The target is 7,8-dihydro-8-oxoguanine triphosphatase: MAKKTIKCPKCGYEIEIYKNPVPTVDLIIETPEGIVLIERKNPPYGWALPGGFVDYGETLEEAAVREAKEETGLDVELVRQFHAYSDPKRDPRQHTITVVFIAKAHGKPKAADDAKNAQVFKKEEIPFDILAFDHAQILKDYFEGRY

The starting design is a 67-residue minibinder: GVTKEEVIELIEKKDAEKLEEVVEKYKRQFNQKFLTEIVDYLEENYGDEAEEYLDFFFDAVFKKYDR

Predicted starting complex, target first:
């Protein structure tokens, strides 16, 4: 089991802790006009599916609904878990695992929290070449009907 | 703009002040592709020692409070 060392800030003693993959969720939020993407305020810069880290004590579903509301202002109805993506290099910052949900919502997204902008995109409008993480692959799988 | 080579040099020198300045000035360049190229270079060239350089780099990219 992989570990890393951190130092006590008061005495400098070295402590071993486990290096765990970090669980996250992302949503493909379907609206009548297309799917919702957010423009990221933090690196990696670009566009992304709404989503984020699972907070301690949350289920994946609770995190998905919360992240959708926080980043887009939308109240979503979760349709199903779509697929999990777990390539250790998908997030260049750290080892994350994401569970992707398909969700439905009505209304206009409104950027909040960690998002600079939130917009609805038709399939042909999606800026695949500037999507963060592995979200280009996720959307390709979705549009191809893979899972 | 800034090049991958320039960023890597700052990481290798551990020049935190200049690296943070570059990241802020050219923030739109620090997208998925650019970050992945830097990470891949460091992992390929430093092996097990890459973690130290990656931690240094991402501390500058995130500033200490952006986790």

The site is built largely from target loops: one carries P43, P44 and Y45, another K89, R90, P92 and R93, and a third A132 and F133. Beside them lies a strand surface that includes G51, G52 and F53. All structures and outcomes here are computed predictions, untested by experiment. Each trial mutates the best binder so far, called the reference.

## Trial 1: F62S+R67Y

Introduce F62S+R67Y and you get a large decline in predicted binding. In the reference, binder F62 rests against target R93, and the terminal R67 grazes target F53. The variant cannot be placed reliably on the target, so contacts cannot tell us which mutation matters.

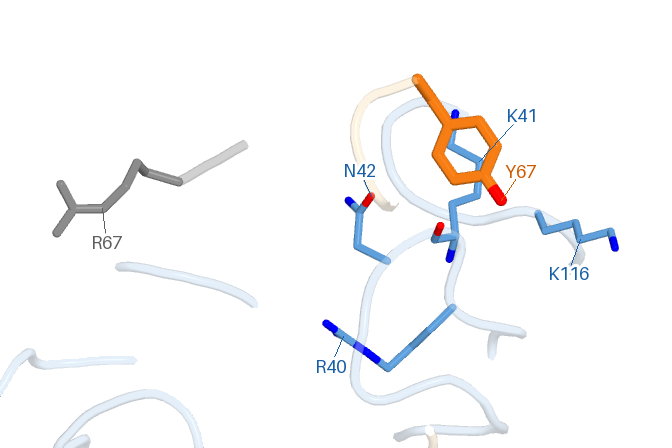
R67Y overlaid on the reference pose, with the old side chain gray, the new one orange, and target R40, K41, N42 and K116 blue. These views use one predicted model apiece and draw its polar contacts as dashes; the discussion ignores those that don't recur across predictions.

## Trial 2: N31M+F58E

The predicted outcome of N31M+F58E is a large loss of engagement, with no dependable pose. Binder N31 only brushes target P44 and Y45, whereas F58 lies against target P92 and R93. Glutamate might seem a good partner for arginine, but it probably cannot replace a ring's broad nonpolar surface. N31M may also contribute.

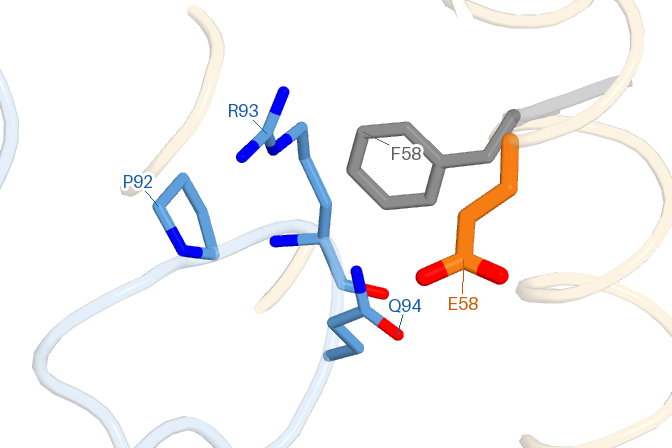
F58E overlaid on the reference pose, beside target P92, R93 and Q94.

## Trial 3: E51Q+F58W

Carrying E51Q+F58W, the binder is predicted to bind worse than the reference. Tryptophan keeps the packing on target P92 and R93 and adds a hydrogen bond to the P92 backbone. Neutral Q51, however, gives up the salt bridge to target K19, a plausible but unisolated cause.

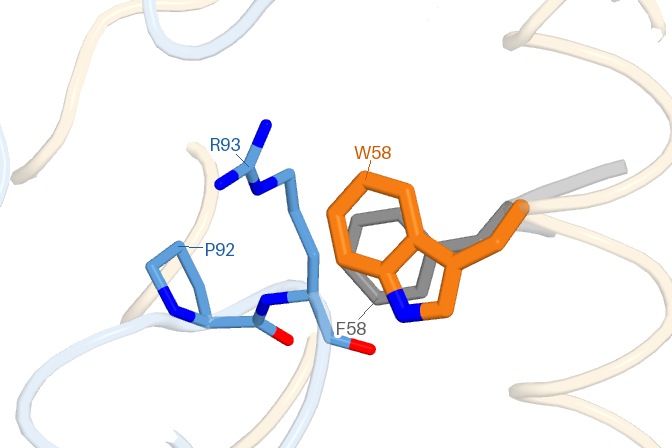
F58W beside target P92 and R93.

## Trial 4: N31Y+L35Q

With N31Y+L35Q, computed binding decreases sharply and the pose becomes uncertain. Binder L35 sits against target P44 and P92, nonpolar rings that should suit leucine better than a polar amide. Tyrosine also adds bulk at binder position 31, where asparagine makes only glancing contact.

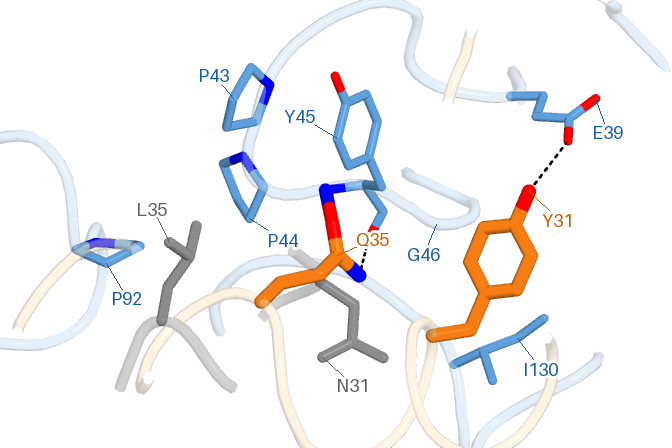
N31Y and L35Q among target residues including P43, P44, Y45 and P92.

## Trial 5: V39L+D40W

V39L+D40W sends predicted binding steeply downward. Binder V39 just reaches target P92, and D40 just reaches target K89. No reliable complex emerges with the larger side chains; crowding, or removing an acid near the lysine, could be responsible.

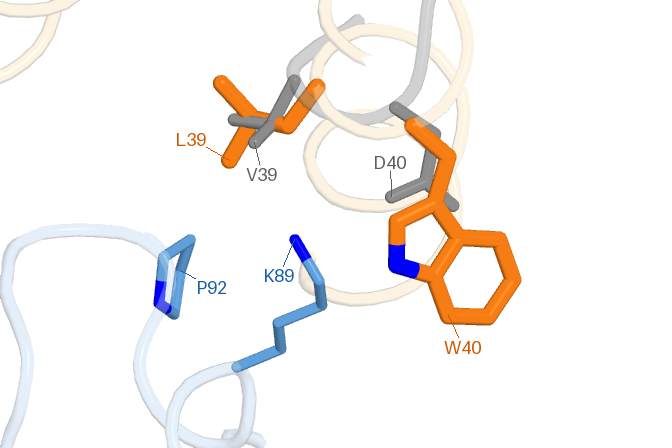
V39L and D40W beside target K89 and P92.

## Trial 6: F30L+N31I

The consequence of F30L+N31I is greatly weakened binding in the prediction, with no trustworthy pose. Binder F30 both packs against target Y45 and shares a backbone hydrogen bond with it. Leucine may support that arrangement poorly, or a branched isoleucine replacing the lightly engaged N31 may distort the loop.

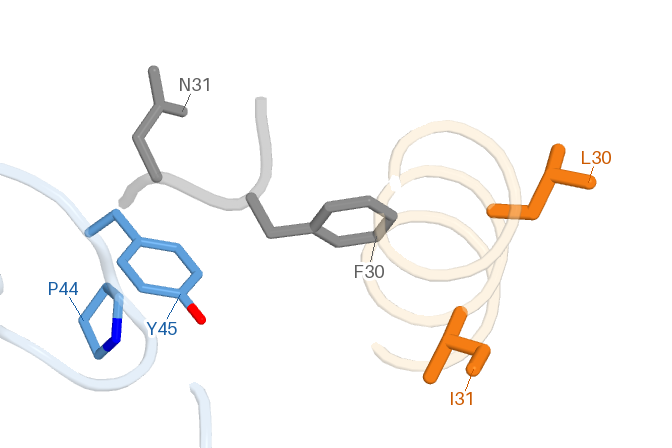
F30L and N31I overlaid on the reference pose, beside target P44 and Y45.

## Trial 7: Q32D+D40S

Introduce Q32D+D40S and modelled binding falls a long way, leaving the pose unresolved. Binder Q32 hydrogen-bonds to the backbone of target R90 and F133 while nestling against P92, A132 and F133. Aspartate is shorter and cannot donate to backbone carbonyls, which probably matters more than losing D40's marginal contact with target K89.

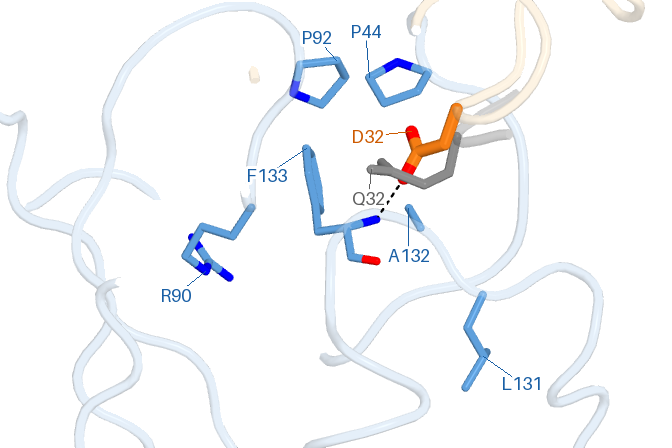
Q32D among target residues including R90, P92, A132 and F133.

## Trial 8: K27H+F62S

The outcome of K27H+F62S is improved predicted engagement, and this becomes the reference. H27 lies against target Y45 as lysine did, perhaps fitting better ring to ring. S62 lets go of target R93, while binder L35 gains contact with target P43. F62 is thus dispensable here, though neither mutation can be credited alone.

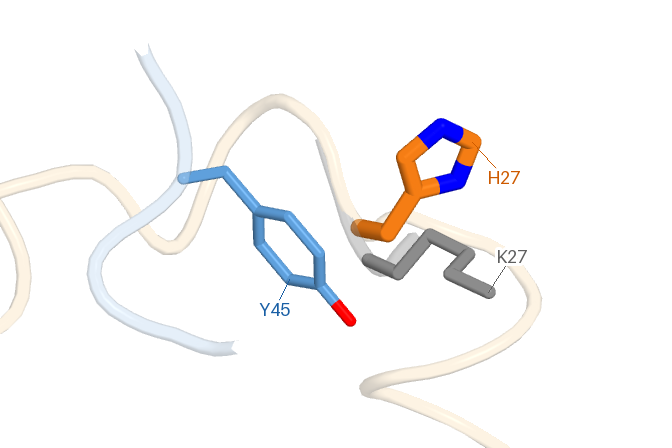
K27H beside target Y45.

## Trial 9: L35W+R67T

Carrying L35W+R67T, the binder is expected to bind far worse than the reference, and its placement is uncertain. Tryptophan may be too large for the space L35 occupies among target P43, P44 and P92. Threonine may also be too short to replace R67, which now lies on target G52 and F53 and makes a backbone hydrogen bond to target R93.

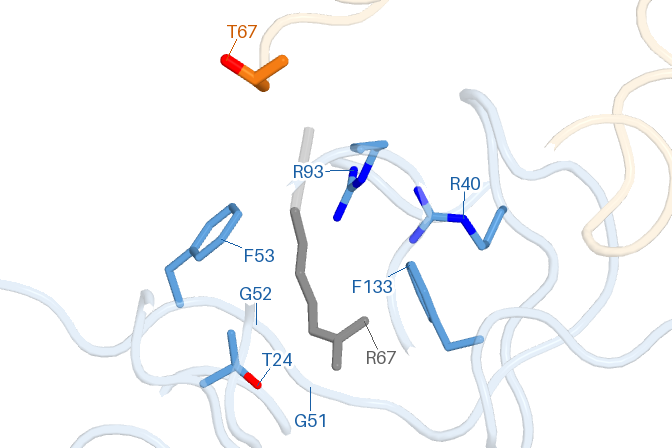
R67T overlaid on the reference pose, with target residues including G52, F53 and R93.

## Trial 10: K63Q+R67I

For K63Q+R67I, the computed change in binding is a decrease. Binder position 63 only skims target N42 either way, but I67 loses arginine's hold on target G52, F53 and R93. That suggests the terminal side chain needs reach, which hydrophobicity alone does not supply.

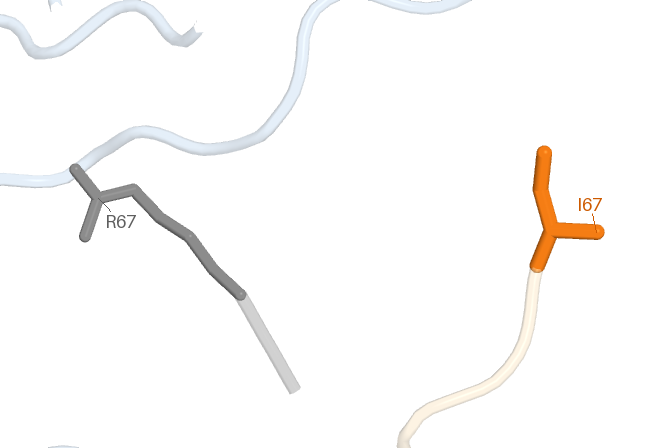
R67I with the old binder overlaid on the new pose and no target residue close enough to draw.

## Trial 11: E43D+K63L

E43D+K63L moves predicted binding in neither direction appreciably, so the reference stays. The shorter D43 keeps the salt bridge to target K89. L63 turns a faint contact with target N42 into packing and a backbone hydrogen bond, and binder R67 gains a hydrogen bond to the target G51 backbone. These additions bring no evident net benefit.

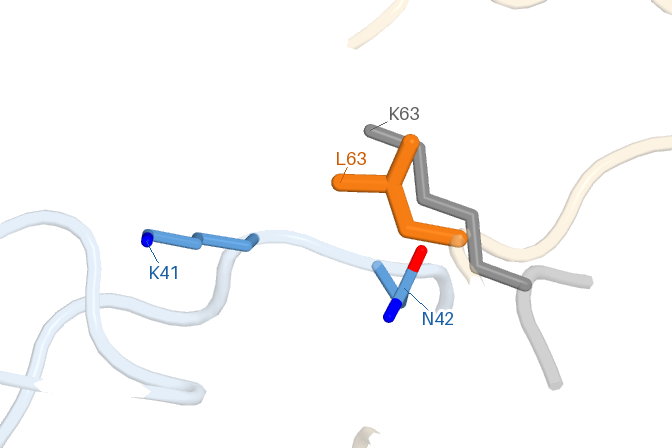
K63L beside target K41 and N42.

## Trial 12: H27K+K63R

The consequence of H27K+K63R is much weaker predicted binding, without a credible pose. Binder K63 hardly meets target N42, whereas H27 rests on target Y45. The reversion recreates the binder's K27 and S62 pairing from trial 1, hinting that histidine matters once F62 is gone, although K63R cannot be excluded.

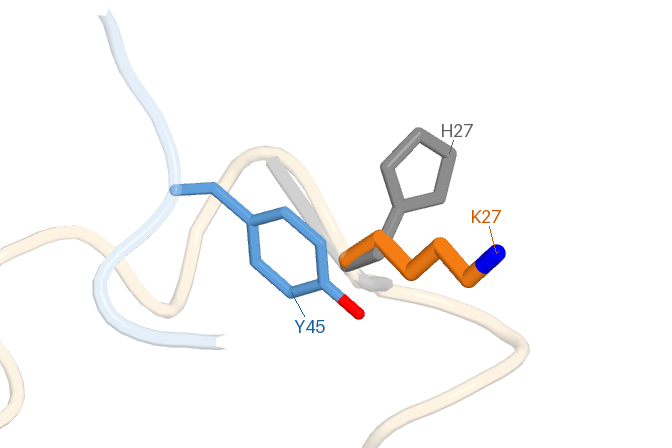
H27K overlaid on the reference pose, beside target Y45.

## Trial 13: R28E+F30Y

Introduce R28E+F30Y and predicted binding declines. E28 replaces a like-charge approach to target K116 with a salt bridge, but sacrifices R28's bridge to target E39. Y30 preserves the contacts with target Y45, while binder Q32 loses its hydrogen bond to the target R90 backbone. The cost may therefore lie partly away from the mutations.

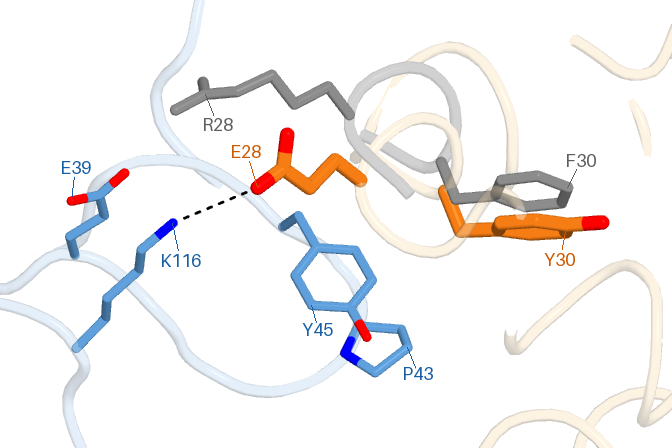
R28E and F30Y with target E39, P43, Y45 and K116.

## Trial 14: D66L+R67W

The modelled outcome of D66L+R67W is a loss of engagement. Unlike D66, L66 engages the target, packing on N42 and making a backbone hydrogen bond to R93. W67 extends arginine's footprint on target G52 and F53 to T24 and G51, and hydrogen-bonds to the G51 backbone. Binder D40 loses a salt bridge with target K89, but the local contacts do not explain the decline.

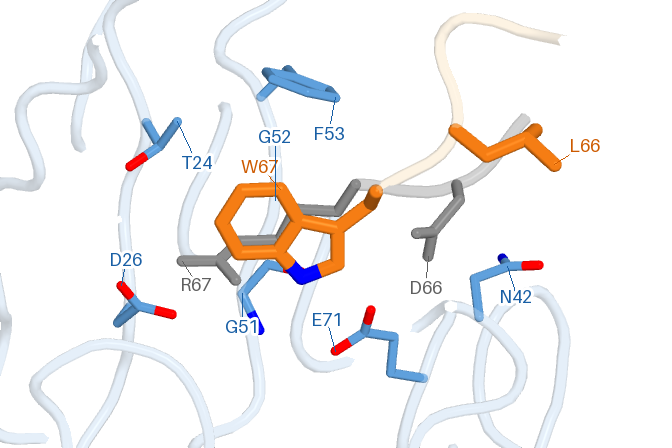
D66L and R67W with target residues including T24, N42, G51, G52 and F53.

## Trial 15: F30G+R67S

Carrying F30G+R67S, the binder is predicted to bind far worse, and no convincing pose remains. Glycine removes the ring that meets target Y45 and probably loosens the binder loop, while serine is unlikely to reach target G52 and F53 as arginine does. Either loss could be decisive.

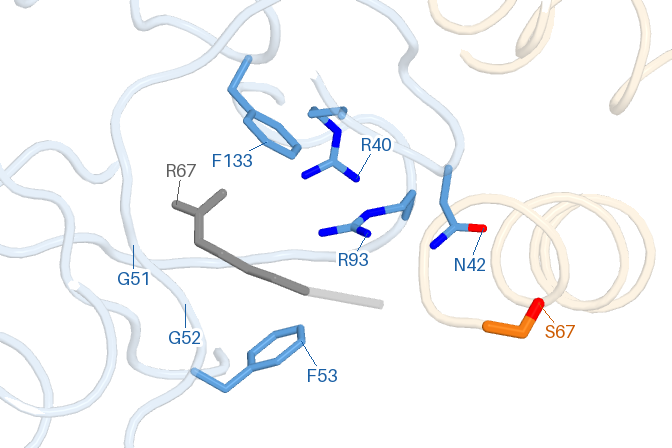
R67S overlaid on the reference pose, with target residues including G52, F53 and R93.

## Trial 16: V23N+R67Y

With V23N+R67Y, computed binding increases, and both mutations carry forward. Where V23 only grazes target P43 and Y45, N23 packs against Y45 and hydrogen-bonds to it. Y67 keeps arginine's contacts, spreads onto target T24, G51 and F133, and adds a backbone hydrogen bond to target R40. A flat ring plausibly suits the surface that glycines leave exposed. R67Y also appears in trial 1, so the same mutation can accompany opposite outcomes in different company.

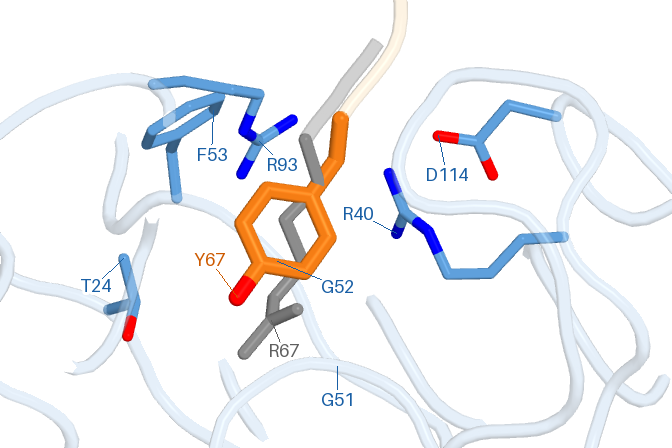
R67Y with target residues including T24, R40, G51, G52, F53 and R93.

## Trial 17: K14R+L42F

K14R+L42F moves predicted binding upward, giving a new reference. Neither binder position contacts the target consistently, before or after. Elsewhere, binder D66 gains a backbone hydrogen bond to target N42, while N23 and V61 lose their packing on target Y45 and P43 respectively. The contacts offer no clear explanation; an effect through the binder's own fold is possible.

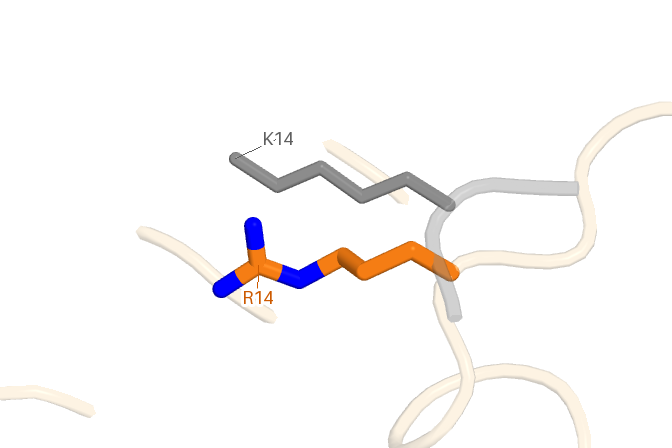
K14R, with no target residue close enough to draw.

## Trial 18: Q32G+F58Y

The consequence of Q32G+F58Y is greatly weakened predicted binding. G32 loses glutamine's hydrogen bonds and packing, and merely brushes target P44. Y58 stays on target R93 but exchanges packing on P92 for a hydrogen bond to its backbone, and binder D66 loses its bond to target N42. Taken with trial 7, this points to Q32, although neither trial isolates it.

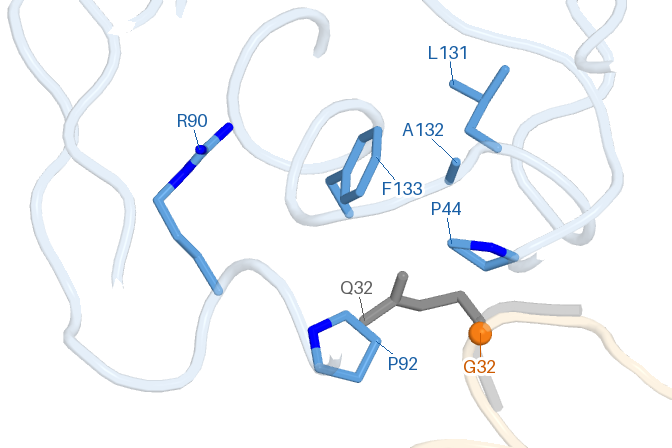
Q32G with target residues including P44, R90, P92 and F133.

## Trial 19: F30Y+E51V

Introduce F30Y+E51V and you get a decline in modelled binding. Y30 keeps the contacts with target Y45 and adds P43, but V51 cannot form the salt bridge to target K19, and binder R28 sits near the like-charged target K116. The lost bridge echoes trial 3, while F30Y echoes trial 13, so either could be responsible.

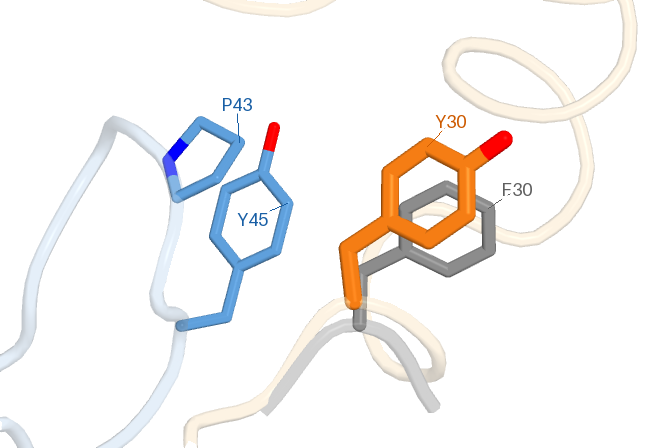
F30Y beside target P43 and Y45.

## The resulting design and what the target wants

The best design comes from trial 17. It carries K14R+V23N+K27H+L42F+F62S+R67Y and is predicted to bind far better than the start, with a confidently modelled interface.

Its sequence is: GVTKEEVIELIEKRDAEKLEEVNEKYHRQFNQKFLTEIVDYFEENYGDEAEEYLDFFFDAVSKKYDY

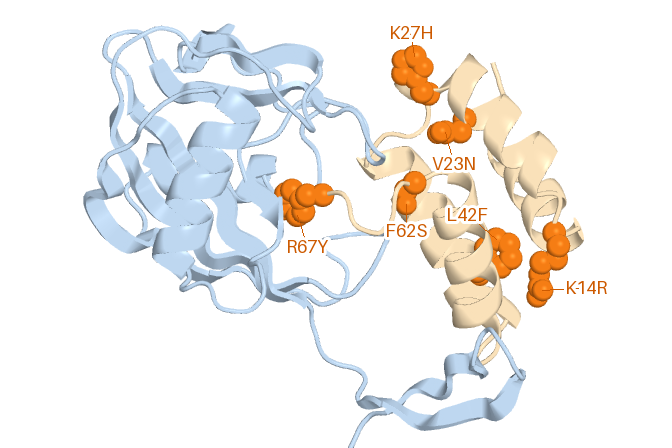
The final complex, with the target pale blue, the binder pale orange, and side chains that differ from the start as orange spheres.

At the centre, the predictions favor glutamine at binder position 32, reaching the backbone of target R90 and F133, and moderately sized nonpolar side chains around the prolines. Binder L35 covers target P43, P44 and P92, V39 meets target P92, and F58 spans target P92 and R93. Around target Y45 they favor binder F30, a hydrogen-bonding N23, and H27, which in the final model also hydrogen-bonds to target K116.

At binder position 67 they favor tyrosine, lying across target G51, G52 and F53 and hydrogen-bonding to target D26. Acids at binder positions 43 and 51 complement target K89 and K19, with either acid apparently tolerated at 43.

The predictions argue against shortening binder Q32, replacing F30 or F58, making L35 polar or much larger, removing the charge of E51, or putting a short side chain at 67. Added contacts alone do not guarantee a predicted gain, as the tryptophans at 58 and 67 show. Since every trial pairs mutations, each preference for a single position remains an inference.